# Side-chain recognition between an antibody Fv and a LytTR family regulator

The target is a LytTR family transcriptional regulator from Larkinella.

Target sequence: MLIPSSSSSGSVTSDSVLQLYFRGSRQHVFQSSDLVCLQGDGNYTWLHWRDHPSIIMPKTLKQLAGILPAESFARVHRNSIVNCQYVERVERLKTGLGAIHLKNGMVVPISRRRWELIYDLLRNA

Starting antibody Fv, numbered sequentially along each chain: VH: QVQLVQSGAEVKKPGASVKVSCKAFGYTFTDYVMHWVRQAPGQGLEWVGWIFPDDSYTRYAQKFQGRVTMTRDTSISTAYMELSRLRSDDTAVYYCARSTLIHPGIFDSWGQGTMVTVSS VL: DIQMTQSPSSVSASVGDRVTIACQASQYINNYVNWYQQRPGKAPQLLIYATSNLQSGVPSRFSGSGSGTDFTLTINSLQPEDFATYYCQQHYKSTFTFGGGTKLEIK

This is the structural model for those sequences.
Amino acid sequence: MLIPSSSSSGSVTSDSVLQLYFRGSRQHVFQSSDLVCLQGDGNYTWLHWRDHPSIIMPKTLKQLAGILPAESFARVHRNSIVNCQYVERVERLKTGLGAIHLKNGMVVPISRRRWELIYDLLRNA
Amino acid sequence: QVQLVQSGAEVKKPGASVKVSCKAFGYTFTDYVMHWVRQAPGQGLEWVGWIFPDDSYTRYAQKFQGRVTMTRDTSISTAYMELSRLRSDDTAVYYCARSTLIHPGIFDSWGQGTMVTVSS
Amino acid sequence: DIQMTQSPSSVSASVGDRVTIACQASQYINNYVNWYQQRPGKAPQLLIYATSNLQSGVPSRFSGSGSGTDFTLTINSLQPEDFATYYCQQHYKSTFTFGGGTKLEIK
Repeated sequence: MLIPSSSSSGSVTSDSVLQLYFRGSRQHVFQSSDLVCLQGDGNYTWLHWRDHPSIIMPKTLKQLAGILPAESFARVHRNSIVNCQYVERVERLKTGLGAIHLKNGMVVPISRRRWELIYDLLRNA
Repeated sequence: QVQLVQSGAEVKKPGASVKVSCKAFGYTFTDYVMHWVRQAPGQGLEWVGWIFPDDSYTRYAQKFQGRVTMTRDTSISTAYMELSRLRSDDTAVYYCARSTLIHPGIFDSWGQGTMVTVSS
Repeated sequence: DIQMTQSPSSVSASVGDRVTIACQASQYINNYVNWYQQRPGKAPQLLIYATSNLQSGVPSRFSGSGSGTDFTLTINSLQPEDFATYYCQQHYKSTFTFGGGTKLEIK
């Protein structure tokens, strides 16, 4: 298991403040450690949280990926980013495709191309 | 203070189209999602679709894909739902309902409903 | 689509009774269920969101519980104004489906 480069306290969890702005609402502050999964839908993205109802943002998956801690989140499909902290298990299907089972009960497909990267990332966590 | 006011009842023949309006009061129209939900007489509620008025982003329930168009006029804070190729089983009360983007499935305010009757 | 199955379709009860209404989802939806109250001839009104959170102004005799696929609405000590039709609604994905409704009638 690889240890993150700067941790002296033994923590490998990366957490950052996510400031999400919605017109007609005040700024909403979230922790990236509470974000379980992101799923793209055209120019909009669903955010699935541990303890908060799902939110839809008028931002693309690519745009939101740019504000996430890169060491904690993995793009597993063209339309999906998962928080590695919430991966329960990874399943190889008979078709050769992968599925990621998240701790909140969601199941997210993983593309064949991304399988090896995700598998290596989760083994080193 | 939030109020959604809908257009009046419509009677249509099969094959026609209907366009229902929903005018928003008491909030910034372009900051909230507008949904449409229908209820056939004596029946339950059925989600038709939504529009985000800011950029006209829409999603429709699969059952209505190809027959429904949702639009808006931001200058008068009004959303529209148009349903084409009407048939008798489209007879229903059509409601508009509001949500936020942060809670998009929570319909916190509803219009009074518009009865659409489709009869030969 | 996620189907929501509500039971019972109707219930007769007296003022002061405790009533429980069930809603079952066809697949896992975490806690993303809302409950609406609809009085005759009126639009629905939000009662409970995200399984157990009471909307502002809703009396504490209403409560919701459940997770995953099985959810309940409980009304303790029924009042005359509680006789209405109740709908559950899922909001887990970008489509939103309602249960068939439960009509609560005075016995």

All structures and outcomes here are computed predictions rather than measurements, and real binding may differ.

## 1. Heavy-chain H103->Y

Heavy-chain H103->Y is predicted to bind more tightly than the starting design. In CDR-H3, the histidine rests against target H52, a loop residue. Tyrosine keeps that contact and adds a hydrogen bond to H52, while heavy-chain D31 loses touch with target G24. The larger, more hydrophobic ring may suit this loop, so the gain need not come from the hydrogen bond. This mutant becomes the working design.

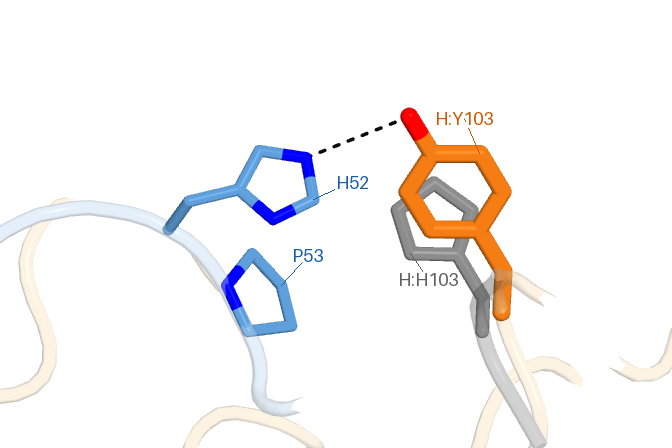
Heavy-chain H103->Y beside target H52 and P53, with the old side chain in gray, the new one in orange and target residues in blue. These views use one predicted model apiece and draw its polar contacts as dashes; the text counts only contacts that most of the models share.

## 2. Heavy-chain I102->L

Relative to the working design, heavy-chain I102->L weakens the predicted interaction. This CDR-H3 isoleucine lies against target F22, H28 and I55. Leucine touches the same residues and also target H52, so lost contacts do not explain the result. Moving the branch point away from the backbone may spoil the fit. Isoleucine stays.

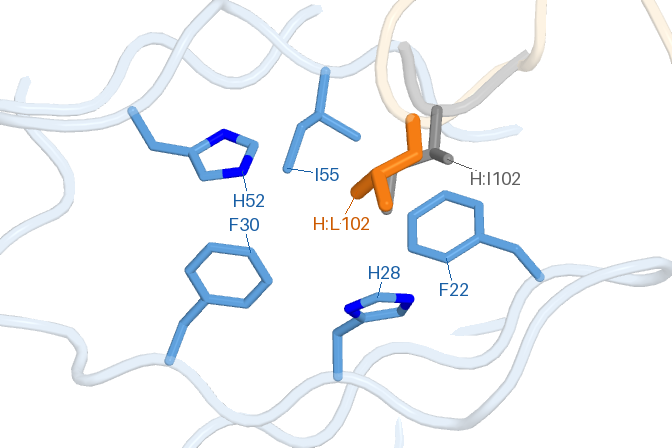
Heavy-chain I102->L among target F22, H28, F30, H52 and I55.

## 3. Heavy-chain I102->Q

The heavy-chain I102->Q mutant shows poorer predicted binding. Glutamine still meets target F22 and I55, but leaves H28 and hydrogen-bonds to S25. Elsewhere, heavy-chain D31 regains contact with target G24 and loses its salt bridge to target R23. The new hydrogen bond probably fails to repay the cost of placing an amide in largely nonpolar surroundings. The edit is dropped.

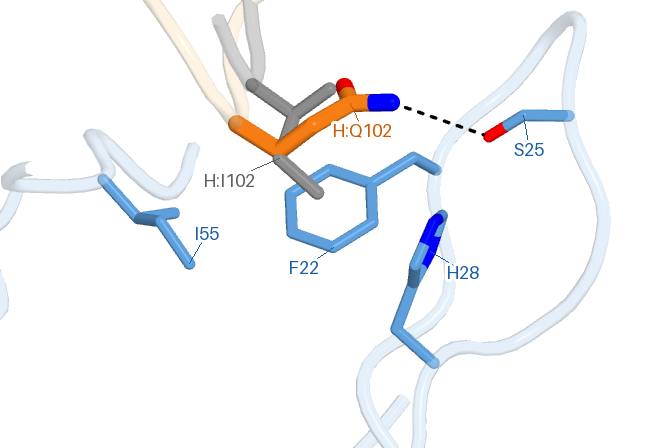
Heavy-chain I102->Q with target F22, S25, H28 and I55.

## 4. Heavy-chain D31->T

For heavy-chain D31->T, the computed change in binding is an increase. The CDR-H1 aspartate both touches target R23 and forms a salt bridge with it, whereas threonine only touches it. The contacts alone do not account for the gain. One possibility is that target R23, already paired with heavy-chain D54, profits little from another carboxylate, which is costly to strip of water. T31 joins the working design.

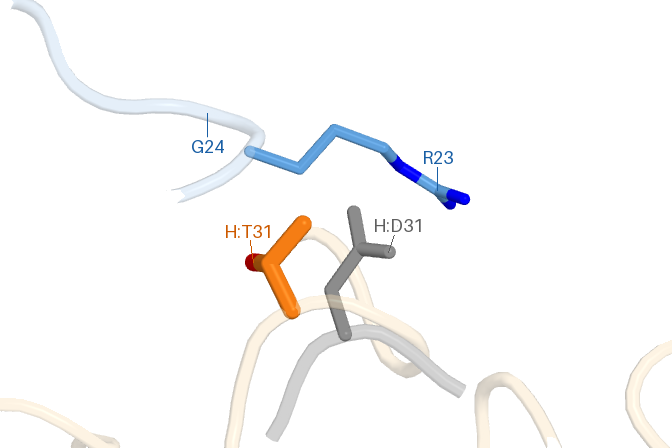
Heavy-chain D31->T next to target R23 and G24.

## 5. Heavy-chain V33->L / light-chain S94->T

With heavy-chain V33->L / light-chain S94->T, the predicted strength of binding grows greatly. The CDR-H1 valine has no lasting contact with the target, and the longer leucine just grazes target I56. In CDR-L3, threonine lies against target W46 as serine does. Heavy-chain P104 loses contact with target S54.

These small shifts do not explain so large a gain. Each edit adds a carbon and may fill space near the target's hydrophobic strand residues, but their contributions cannot be separated. Both are carried forward.

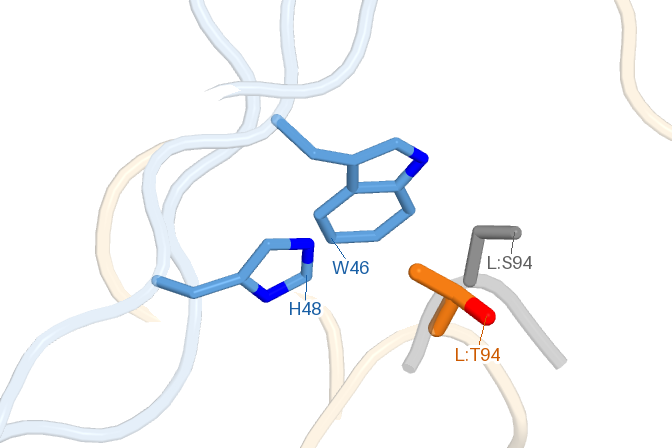
Light-chain S94->T with target W46 and H48.

## 6. Light-chain Y92->N

In predicted binding, light-chain Y92->N is probably indistinguishable from the working design. This CDR-L3 position hydrogen-bonds to target S54 through its backbone, and asparagine preserves that arrangement. The tyrosine side chain's hydrogen bond to the backbone of target N104 disappears, apparently at little cost. The working design keeps tyrosine.

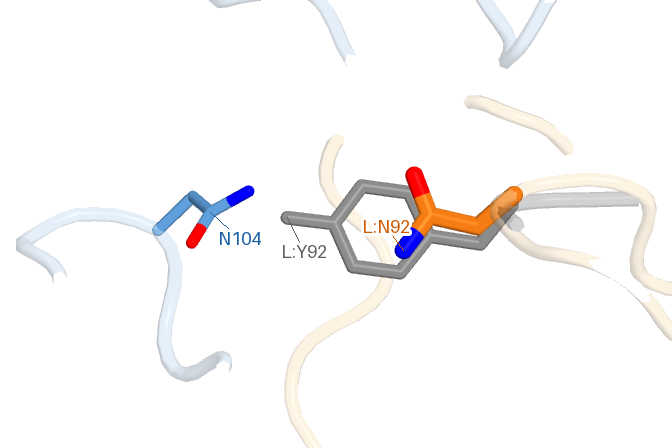
Light-chain Y92->N near target N104.

## 7. Light-chain Y32->S

Compared with the working design, light-chain Y32->S makes the modelled interaction neither stronger nor weaker. The CDR-L1 tyrosine covers target H52 and P53 and hydrogen-bonds to the H52 backbone. Serine retains only the contact with P53, which suggests that the ring's other interactions bring little net benefit. The edit is not adopted.

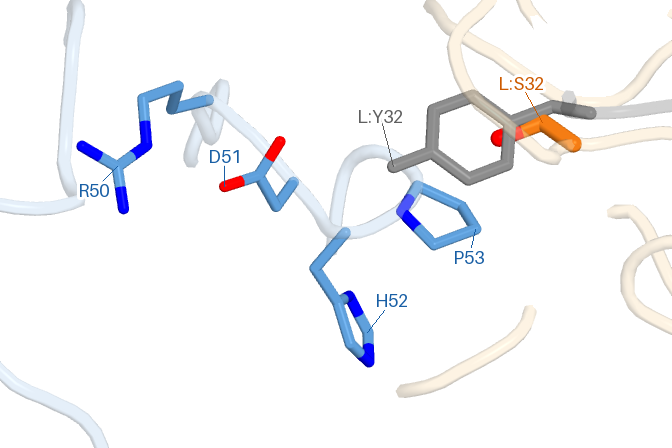
Light-chain Y32->S alongside target R50, D51, H52 and P53.

## 8. Light-chain H91->N

The light-chain H91->N mutant shows poorer computed binding. The CDR-L3 histidine sits against target P53, which the smaller asparagine scarcely reaches. Proline often pairs well with aromatic rings, and losing that surface is a plausible cause. Histidine remains.

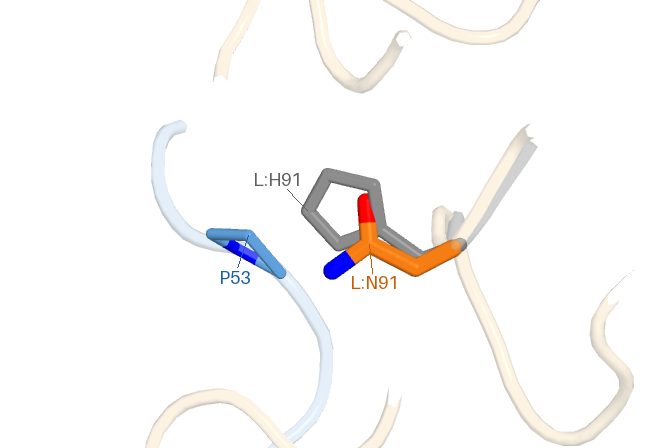
Light-chain H91->N beside target P53.

## 9. Light-chain H91->Y

For light-chain H91->Y, essentially no change in binding is predicted. Tyrosine maintains the contact that histidine makes with target P53. Taken with the asparagine mutant, this suggests that the position needs enough side chain to reach the proline, and that either ring serves. The working design is unchanged.

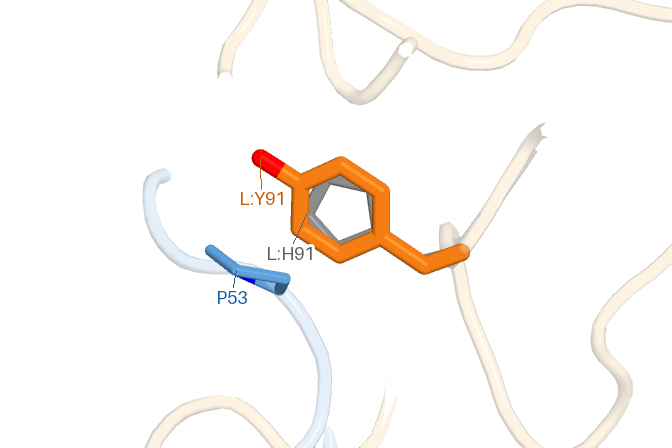
Light-chain H91->Y beside target P53.

## 10. Heavy-chain D55->N

With heavy-chain D55->N, the expected strength of binding shrinks sharply. The CDR-H2 aspartate hydrogen-bonds to target Y44 and presses against it, while asparagine keeps only the hydrogen bond. The disturbance spreads: heavy-chain W50 parts from target W46, and heavy-chain Y57 loses its hydrogen bond to target D41 and its contact with target I56. Since aspartate and asparagine are almost the same size, the carboxylate may be helping to position the whole CDR. The edit is discarded.

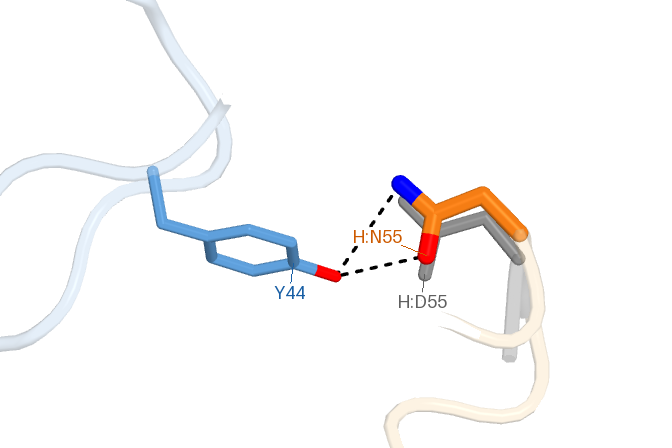
Heavy-chain D55->N with target Y44.

## 11. Light-chain Y92->K / K93->G

Light-chain Y92->K / K93->G is predicted to bind about as tightly as the working design. Lysine at 92 preserves the backbone hydrogen bonding to target S54 but gives up the link to target N104. At 93, the original lysine lies across target H48 and M106, whereas glycine only brushes target W46 and S54. This stretch of CDR-L3 seems to depend little on its side chains. Neither edit is kept.

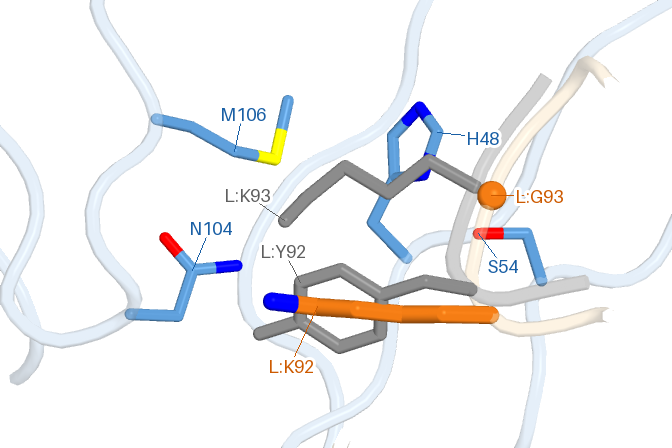
Light-chain Y92->K / K93->G with target H48, S54, N104 and M106.

## 12. Heavy-chain Y103->L

Relative to the working design, heavy-chain Y103->L leaves the predicted interaction about as strong. Leucine touches target H52 and P53 as tyrosine does, but its side chain cannot hydrogen-bond to H52. The earlier advantage of tyrosine over histidine therefore seems more likely to come from nonpolar contact with this loop. Tyrosine is retained.

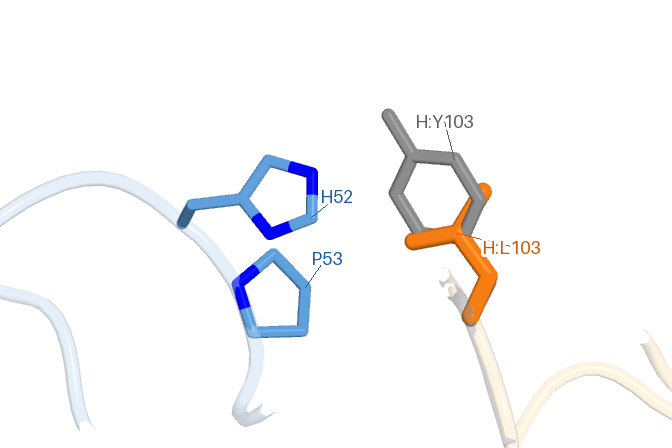
Heavy-chain Y103->L next to target H52 and P53.

## 13. Heavy-chain Y57->L

The heavy-chain Y57->L mutant shows far poorer predicted binding. This CDR-H2 tyrosine spans target D41, Y44 and I56 and hydrogen-bonds to D41. Leucine reaches only Y44, and heavy-chain R59 also loses contact with target W46. The shorter side chain probably cannot bridge these strand residues, though the loss of the ring cannot be separated from that of the hydroxyl. The edit is dropped.

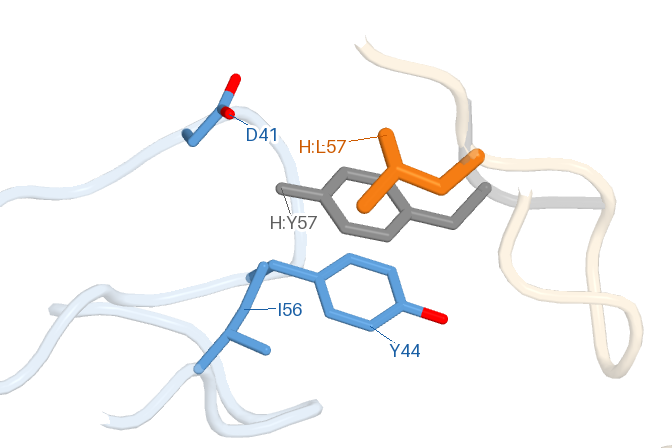
Heavy-chain Y57->L among target D41, Y44 and I56.

## 14. Light-chain Y32->F / Y92->F

For light-chain Y32->F / Y92->F, the computed change in binding is negligible. Removing the hydroxyls ends the hydrogen bonds to the backbones of target H52 and N104. Light-chain F32 still covers target H52 and P53 and now meets D51, while light-chain F92 keeps part of the backbone bonding to target S54. Heavy-chain P104 regains contact with that serine. As the earlier mutants at these positions suggest, the hydroxyls appear dispensable. Neither edit is carried forward.

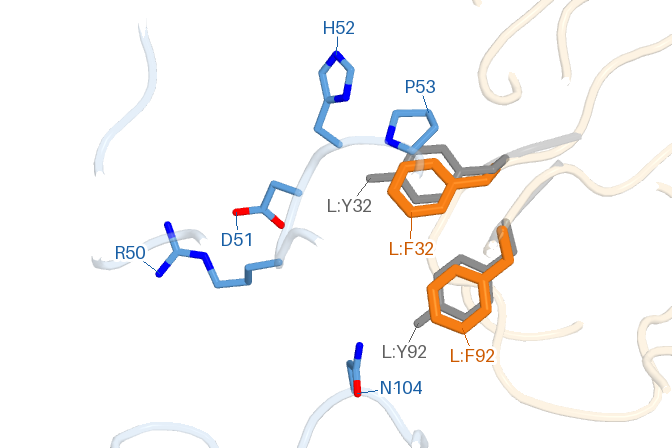
Light-chain Y32->F / Y92->F with target R50, D51, H52, P53 and N104.

## 15. Heavy-chain Y57->F / I102->F

With heavy-chain Y57->F / I102->F, the modelled strength of binding falls steeply. Phenylalanine at 57 still touches target D41 and Y44, but loses the hydrogen bond to D41 and the contact with I56. At 102, the ring keeps target H28 and I55 but exchanges F22, F30 and H52 for L20, Y21 and M57.

Other contacts rearrange too. Heavy-chain T31 and F52 meet target F22, and heavy-chain P104 meets target S54, while heavy-chain T31 and R59 leave target R23 and W46, respectively. The missing hydroxyl, the added bulk or both could be responsible. The working design stands.

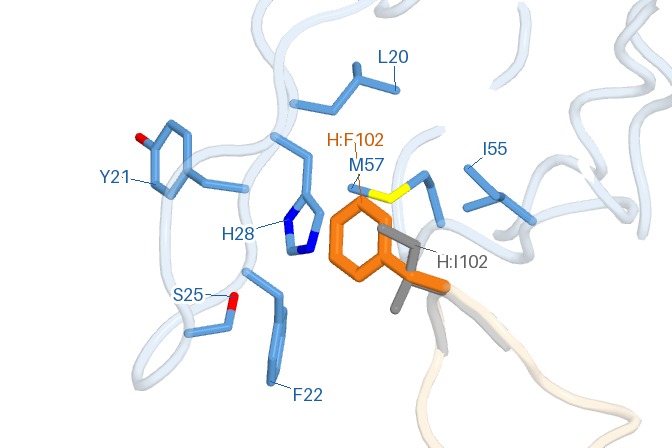
Heavy-chain I102->F among target L20, Y21, F22, S25, H28, I55 and M57.

## 16. Heavy-chain L101->I

Heavy-chain L101->I is predicted to bind much more loosely than the working design. The CDR-H3 leucine nestles against target F22, I56 and P58, and its backbone hydrogen-bonds to that of I56. Isoleucine loses both this bond and the contact with P58. Heavy-chain P104 also leaves target I56, while light-chain Y32 picks up target D51. Branching next to the main chain may keep CDR-H3 from closing on the target strand. Leucine stays.

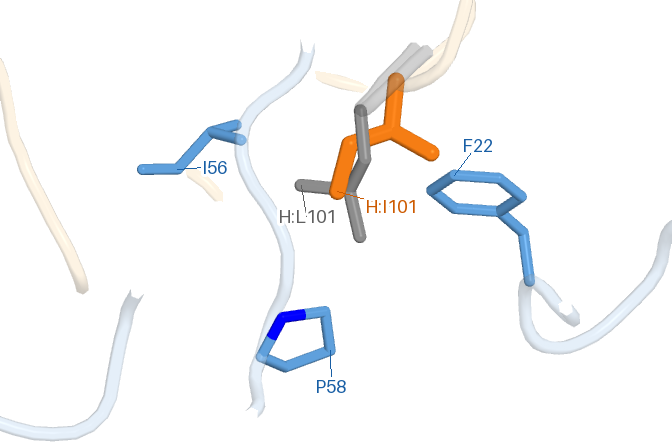
Heavy-chain L101->I with target F22, I56 and P58.

## The resulting design and what the target favors

The best design overall is mutant 5, which carries heavy-chain D31->T / V33->L / H103->Y and light-chain S94->T. It is predicted to bind far better than the starting design, and its interface is modelled with confidence.

Final sequence: VH: QVQLVQSGAEVKKPGASVKVSCKAFGYTFTTYLMHWVRQAPGQGLEWVGWIFPDDSYTRYAQKFQGRVTMTRDTSISTAYMELSRLRSDDTAVYYCARSTLIYPGIFDSWGQGTMVTVSS VL: DIQMTQSPSSVSASVGDRVTIACQASQYINNYVNWYQQRPGKAPQLLIYATSNLQSGVPSRFSGSGSGTDFTLTINSLQPEDFATYYCQQHYKTTFTFGGGTKLEIK

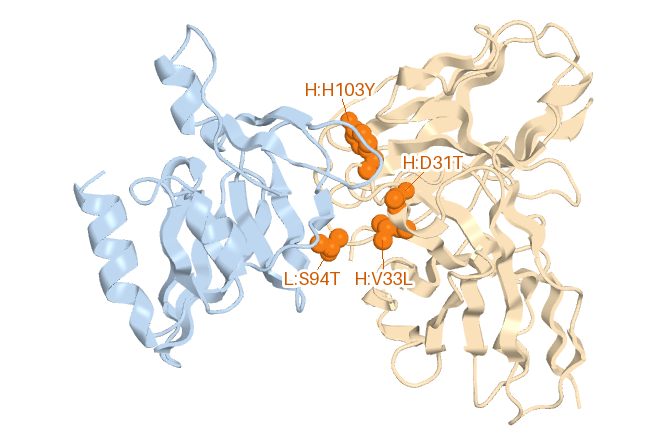
The whole final complex, with the target in pale blue, the binder in pale orange and the side chains that differ from the start as orange spheres.

The predictions favor an interface carried by the heavy chain. In CDR-H3 they prefer leucine at 101, with its backbone paired to target I56, and isoleucine at 102, against target F22, H28 and I55. In CDR-H2 they prefer aspartate at 55 and tyrosine at 57, facing target Y44 and D41. Heavy-chain D54 and R59 form salt bridges to target R23 and D41, respectively, but no mutant tests them directly.

Around this core, the predictions favor threonine over aspartate at heavy-chain 31, tyrosine or leucine at heavy-chain 103, and a ring at light-chain 91 against target P53. Heavy-chain L33 and light-chain T94 are favored as a pair. Light-chain 32, 92 and 93 tolerate the replacements tried, even when hydrogen bonds are lost.

The changes to avoid, by these predictions, often look conservative: exchanging leucine and isoleucine at heavy-chain 101 or 102, or replacing the acid at heavy-chain 55 with its amide. Also disfavored are a polar amide at heavy-chain 102 and a smaller, nonaromatic side chain at heavy-chain 57 or light-chain 91.